The target was a nucleoid-associated protein from Candidatus Shapirobacteria.

Target sequence: MIDFSKFRRAPEQIGQKAKMAGQMFKIQKELAGVTTEYEEKGIKVVIKGGGLINAPKIKELEFEGEVEDKDIVEIINKALKESHQKSLKKLKEVSGDLQGMAGV

Starting minibinder: SSLYELMVRAFRQMDPEDGIKVTRKDVEELPEQFREAAKSLIENDGDAYLVIYDEDDGSALFASKKGTIVMLDKNGEVIAYIP

A model of the two together, with the target as the first chain:
């Protein structure tokens, strides 16, 4: 039986390398959590993730009323562009932390 | 080097044995959402370790001695995979 009490947090007795990995885990979760919601022409797109390690994923695609195929493609591409821009902004916000860790 | 390589390097400097080894018998004791990832590591790489578990948001990091890293959110969705 696994004792989940040992899983509450990263072990404190792990050296500098384990602390860096824990910090990187936190940063990756912030990048993976970037969410973009875009809605136009009765088409709603929700995109999550993107950035460094994982590609973004379309989490929701909803239609209100009649929509044309060409509009679906157009709005998804706009949502992907906005998602990319949000991911770049988040990456810039965390880049100082990442570069500081490289000094070790 | 790129930020990607920096992040991958930081994760791969972890020693998986500092975590908790997950044997095939242990898989059934994991939260359900983590079982497939741990089982896949055991099957593909021969071992699996739970190295990080964030009790605040329910996310986890599993690794193998071969260097495979799988990060999962509270729902078991893969938030990072490093082969």
């Amino acid at each position: 039986m696994i004792d989940f009490s040992k899983f509450r947090r990263a072990p404190e007795q792990i050296g500098q390398k384990a602390k860096m990995a824990g910090q990187m885990f936190k940063i990756q979760k912030e990048l993976a959590g970037v969410t973009t919601e875009y809605e136009e022409k009765g088409i709603k797109v929700v995109i999550k993730g993107g950035g460094l390690i994982n590609a973004p994923k379309i989490k929701e695609l909803e239609f209100e009323g009649e929509v044309e195929d060409k509009d679906i493609v157009e709005i998804i591409n706009k949502a992907l562009k906005e998602s990319h821009q949000k991911s770049l902004k988040k990456l810039k916000e965390v880049s100082g932390d990442l570069q500081g860790m490289a000094g070790v | 080097s790129s930020l990607y390589e920096l992040m991958v390097r930081a994760f791969r400097q972890m020693d998986p044995e500092d975590g908790i080894k997950v044997t095939r018998k242990d898989v059934e004791e994991l939260p359900e959402q983590f079982r497939e990832a741990a089982k896949s590591l055991i099957e593909n790489d021969g071992d699996a370790y739970l190295v990080i578990y964030d009790e605040d948001d329910g996310s986890a990091l599993f690794a193998s001695k071969k260097g495979t890293i799988v990060m999962l959110d509270k729902n078991g969705e893969v938030i990072a995979y490093i082969p």

Every structure and change in binding described here was computed, and none was measured.

We began with L6M/I20Y. On the binder's first helix, L6 lay against target M24, L98 and A102, while I20, in a loop, met target K6 and F7. These mutations yielded a predicted binder equivalent to the starting one, which remained the working design. M6 held only L98, and Y20 kept the old partners, so both sites seemed to tolerate another greasy side chain.

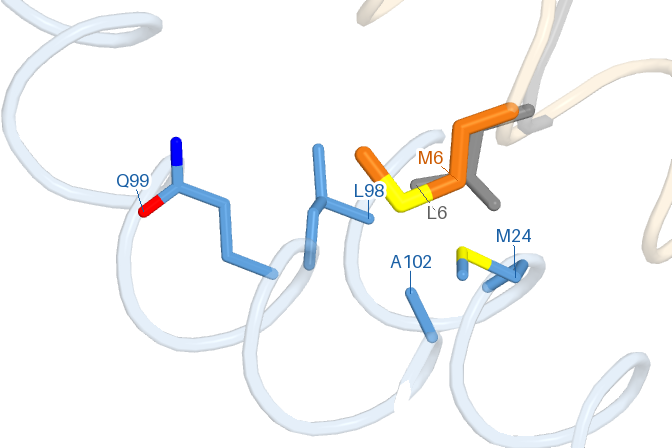
L6M beside target M24, L98, Q99 and A102, with the old side chain gray, the new one orange and the target's residues blue. The close-ups each come from a single predicted structure, whose polar contacts are dashed; the text counts only contacts that most of the models share.

Next came Y4D/A10V/A80G. In the first helix, Y4 touched target L52 and I53, and A10 touched target M20; on the last strand, A80 met target Q28. The variant was predicted to enhance affinity and became the working design. V10 now reached M24 as well, while D4 kept only L52 and G80 hardly met the target. Valine may have filled the space between the methionines better, though its share of the gain was not isolated.

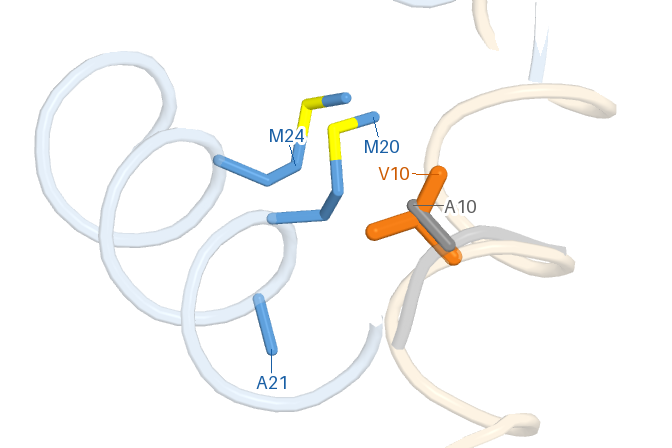
A10V with target M20, A21 and M24.

M7L/V10E/G80A changed M7, which lay among target M24, Q28, L31 and L52, along with V10 on the methionines and the lightly engaged G80. By the model's reckoning, this was a weaker binder than the working design. L7 and E10 each retained only M24. A80 touched target Q28 and I53, but binder I79 lost its backbone hydrogen bond to Q28. Leucine probably lacked methionine's reach, and glutamate brought charge to an oily patch.

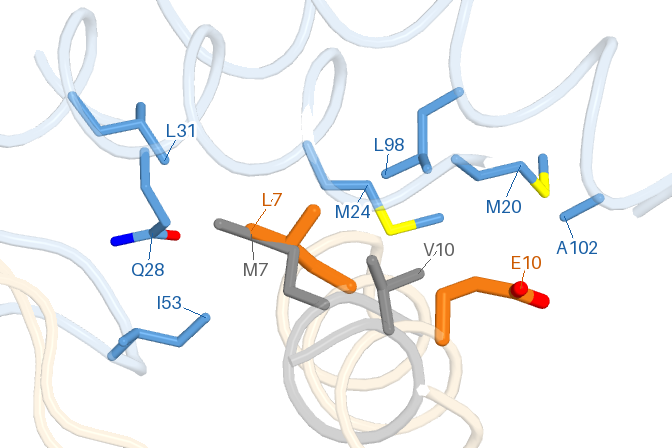
M7L and V10E with target M20, M24, Q28, L31, I53, L98 and A102.

In L6E/Q13N, both sites lay on the first helix, L6 touching target A102 and Q13 touching target K17. The pair seemed to help predicted binding and was carried forward. E6 made no persistent contact, and N13 stayed on K17. Nearby, binder M7 gained target I27 and I53, and V10 gained target A21, although some other contacts were lost. The helix may have settled more favorably.

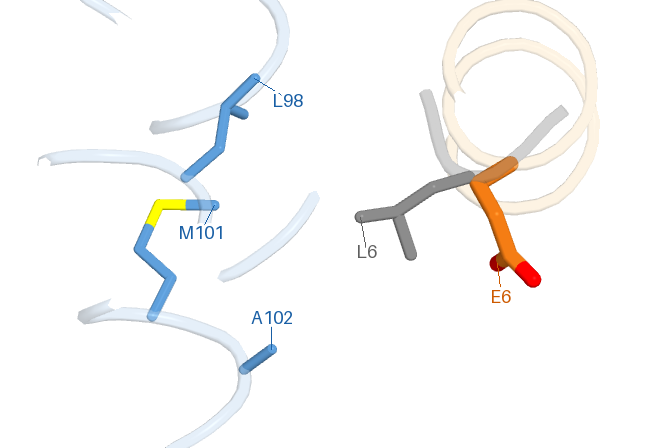
L6E with target L98, M101 and A102.

Y53G/D54N altered the binder's first strand, where Y53 rested on target F4 and F7 and D54 formed a salt bridge with target K29. All told, this variant was expected to bind far more weakly. G53 and N54 only grazed the target. Losing an aromatic ring and a charge pair together was the likely cost, and glycine may also have loosened the strand.

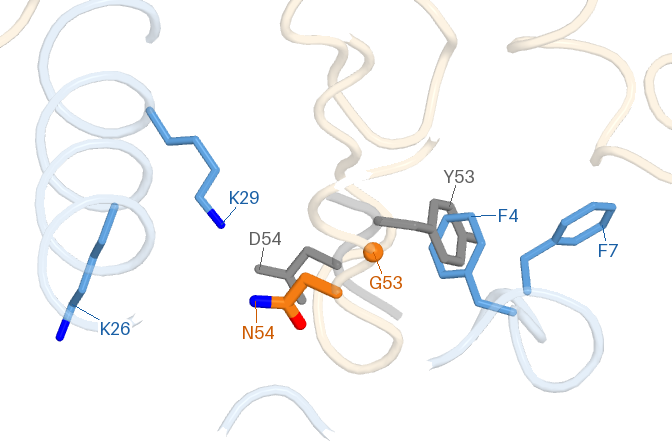
D54N and Y53G with target F4, F7, K26 and K29.

We then saw V51Y/S59Y. V51, on the first strand, had no lasting contact, while S59, on the second, touched target F25 and hydrogen-bonded to target K29. The mutations yielded a looser binder in the prediction. Y51 brushed target F7, A18 and A21, and Y59 lay against F25 and K29 without the hydrogen bond. Binder I52 also lost target A21, so the rings may have crowded this face.

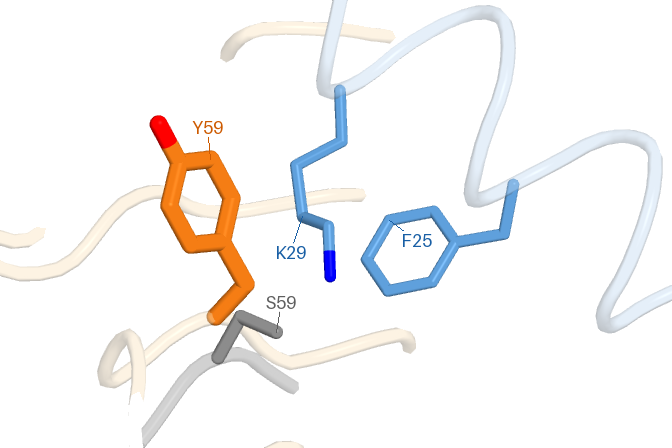
S59Y with target F25 and K29.

I52L/Y53K/S59Q/I79M involved three strands. I52 touched target A21 and F25, Y53 covered target F4 and F7, S59 met target F25 and K29, and I79 engaged target Q28 and K29. The variant was computed to lower affinity sharply. No reliable bound arrangement emerged, leaving no new contacts to interpret. Perhaps too much of the sheet's binding surface had changed at once.

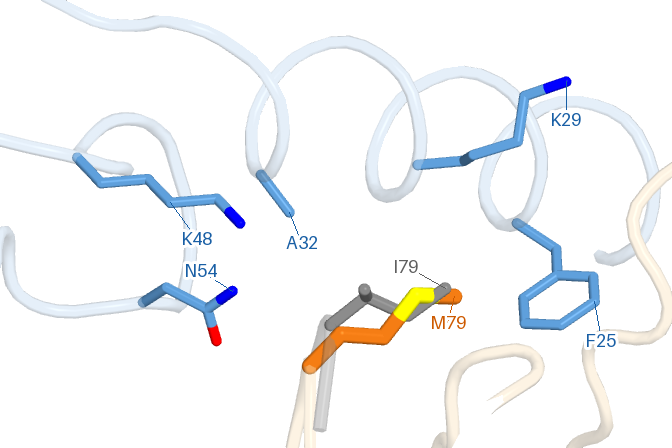
I79M with target F25, K29, A32, K48 and N54.

In N13V/E29M/A60S, N13 had rested on target K17, E29 in the second helix had skimmed target M1 and I2, and A60 on the second strand had skimmed target F25. The model made this a much weaker binder than the working design. V13 and S60 kept similar contacts, and M29 had none that persisted. Elsewhere, binder M7 lost target I27, I52 lost target A21, and Y81 lost its backbone hydrogen bond to target N54. The mutated sites themselves explained little.

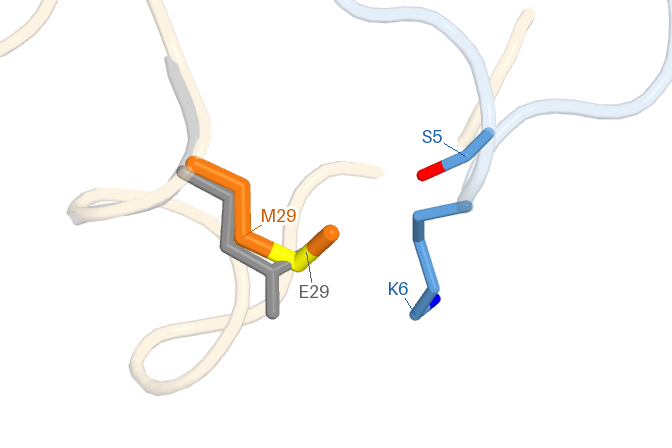
E29M with target S5 and K6, the old binder overlaid on the new pose.

V51F/I52W/D54E/I79Y changed the unengaged V51, I52 on target A21 and F25, D54 paired with target K29, and I79 beside target Q28 and K29. The combination appeared to hurt predicted binding badly. The model could not place this binder with confidence. Three new aromatic side chains may have been more than the sheet or the interface could accommodate.

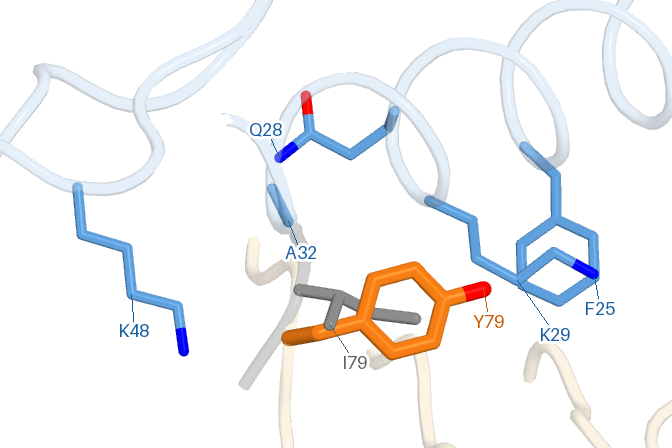
I79Y with target F25, Q28, K29, A32 and K48.

V10E/I52S concerned two residues sharing target A21, with V10 also on target M20 and M24, and I52 on target F25. Overall, the variant was predicted to bind much more weakly. E10 kept only M24 and S52 only F25, and binder F11 lost A21 too. Polar side chains probably suited this hydrophobic stretch of target helix poorly.

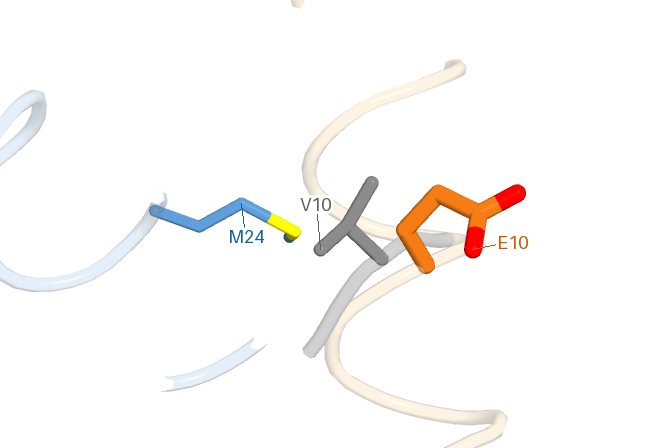
V10E with target M24, the old binder overlaid on the new pose.

Next was D26K/N44R/D47T/V51M. D26, in the second helix, just reached target I2, while N44 in the third helix, D47 in a loop and V51 had no stable contacts. These mutations yielded a tighter predicted binder, our new working design. K26 lay against I2, M51 grazed target F7, and R44 and T47 stayed out of contact. Binder E29 now packed against I2 too, and E17 and G19 made backbone hydrogen bonds to target K6. A better hold on the target's N-terminus was the likely benefit, though no single mutation could be credited.

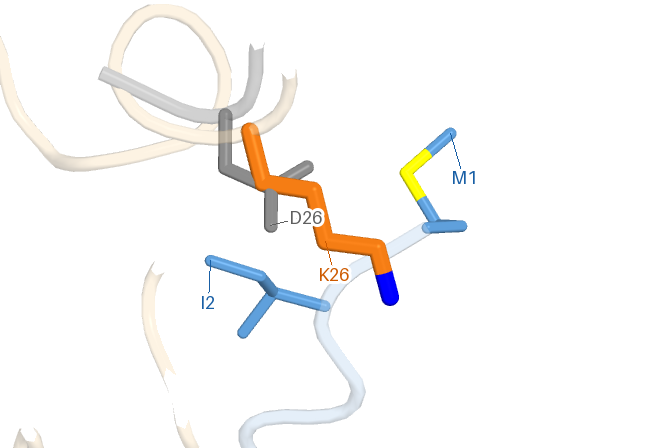
D26K with target M1 and I2.

V10L/P31S changed V10, on target M20, A21 and M24, and the loop residue P31, on target F4. The variant was predicted to reduce affinity greatly. L10 missed A21, and S31 left F4 and only brushed target M1. Binder E17, K26 and E29 all lost interactions with the target's N-terminus. Proline may have shaped the loop for that segment, and leucine may have been too large at position 10.

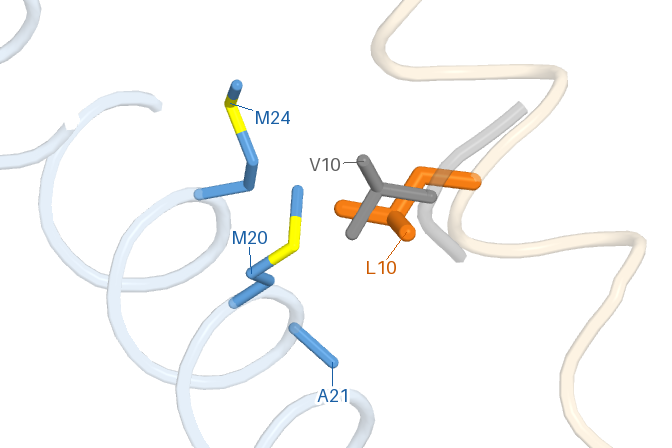
V10L with target M20, A21 and M24.

In E29N/I52S/Y53R, E29 had touched target M1 and I2 and hydrogen-bonded to the I2 backbone. I52 had met target A21 and F25, and Y53 target F4 and F7. As modelled, this was a weaker binder than the working design. All three replacements made only glancing contact, and the backbone hydrogen bonds to target K6 disappeared. Serine and arginine probably covered the phenylalanines poorly, and asparagine may have been too short for I2.

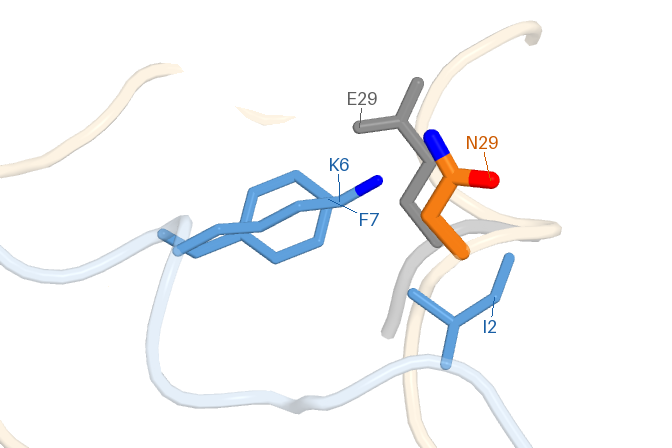
E29N with target I2, K6 and F7, the old binder overlaid on the new pose.

G19Y/E29K/G80A/I82M spanned both ends of the interface. G19 bonded through backbone to target K6, and E29 held target M1 and I2. On the last strand, G80 skimmed target Q28 and N54, and I82 touched target I53. The set seemed very harmful to predicted binding, and no dependable complex emerged. Replacing a loop glycine or reversing the charge at 29 could have disturbed the N-terminal contacts, but the cause remained open.

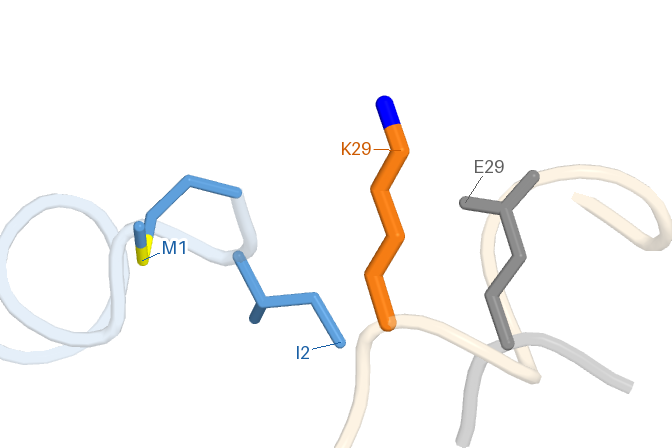
E29K with target M1 and I2.

K26L/I52V/D54N/S59D changed K26 on target I2, I52 on target A21 and F25, and D54 and S59, both bonded to target K29. Taken together, the variant was expected to bind far more weakly. L26 shifted to target K6 and F7, and V52 traded A21 for target G22. N54 lost the salt bridge, while D59 formed one with K29. That new pair apparently could not offset the other changes, including lost backbone hydrogen bonds to K6.

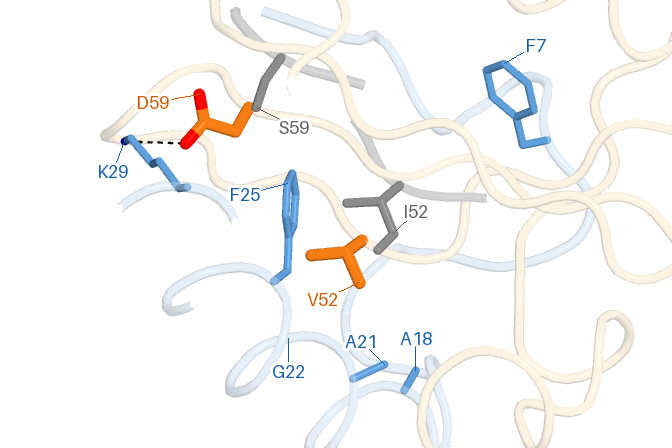
I52V and S59D with target F7, A18, A21, G22, F25 and K29.

In D4Y/L50Y/A60V/G80T, D4 had touched target L52, and L50 on the first strand had touched target F4 and F7. A60 had grazed target F25, and G80 target Q28 and N54. The mutations yielded a far looser predicted binder, sitting in a shifted position. Y4 met target I53, Y50 added target P11, V60 still grazed F25, and T80 hydrogen-bonded to Q28. However, the bonds to target K6 were lost, and binder I20 left target I2. The added bulk may have displaced the binder.

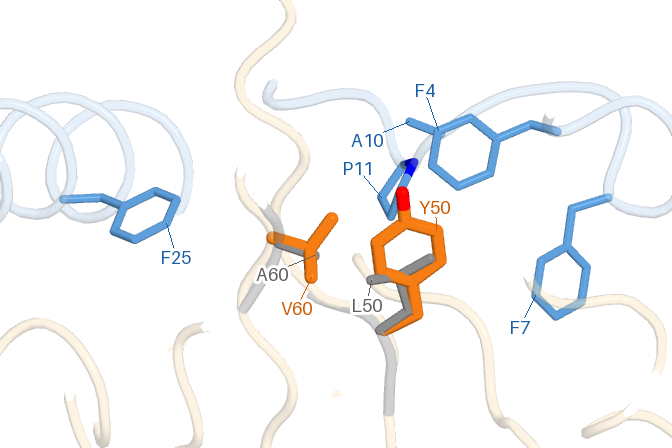
L50Y and A60V with target F4, F7, A10, P11 and F25, the old binder overlaid on the new pose.

M51V/L61V restored valine where M51 grazed target F7 and shortened L61, which lay on target F25 from the second strand. The variant was predicted to lower affinity. Both valines kept those partners, but binder K26 lost target I2, and a backbone hydrogen bond to target K6 passed from binder E17 to D18. The shorter side chains may have filled the interface less well.

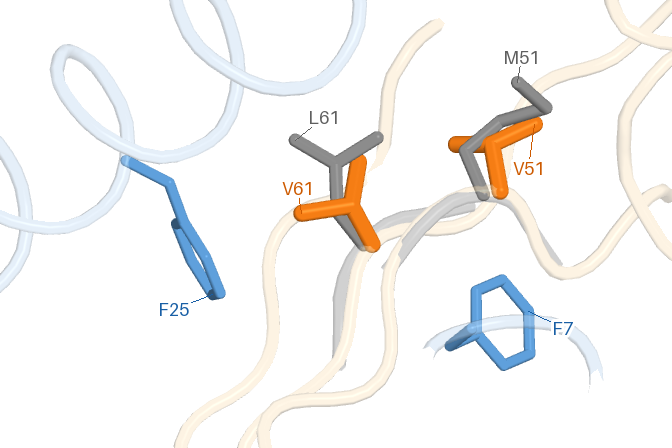
L61V and M51V with target F7 and F25.

The best design overall therefore carried Y4D/A10V/A80G, L6E/Q13N and D26K/N44R/D47T/V51M. It was predicted to bind far better than the starting minibinder, with a confidently modelled interface.

Final sequence: SSLDEEMVRVFRNMDPEDGIKVTRKKVEELPEQFREAAKSLIERDGTAYLMIYDEDDGSALFASKKGTIVMLDKNGEVIGYIP

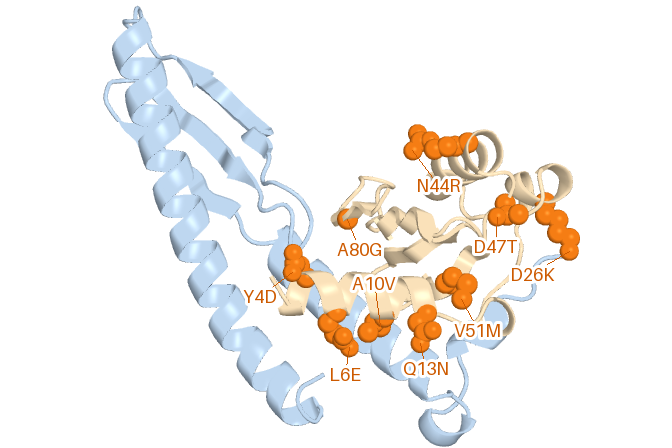
The whole final complex, with the target pale blue, the binder pale orange and the side chains that differ from the start as orange spheres.

For this target, the predictions favored close hydrophobic cover of the helix bearing M20, A21, M24 and F25. The binder supplied it with a flexible methionine at 7, a compact valine at 10, an aromatic ring at 11, and aliphatic side chains at 52 and 61. Target K29 was met by acidic D54 and D57 and the small hydroxyl of S59, while the binder's last strand made backbone hydrogen bonds to target Q28 and N54.

The predictions also favored holding the target's N-terminus, with binder L50, Y53 and P31 against its phenylalanines, the long side chains of K26 and E29 against its I2, and the loop around G19 bonded to its K6. Because mutations always came in groups, these preferences were inferences. Variants fared worse when they put glutamate at 10 or serine at 52, removed the ring at 53 or the acid at 54, or crowded the sheet with new aromatic side chains.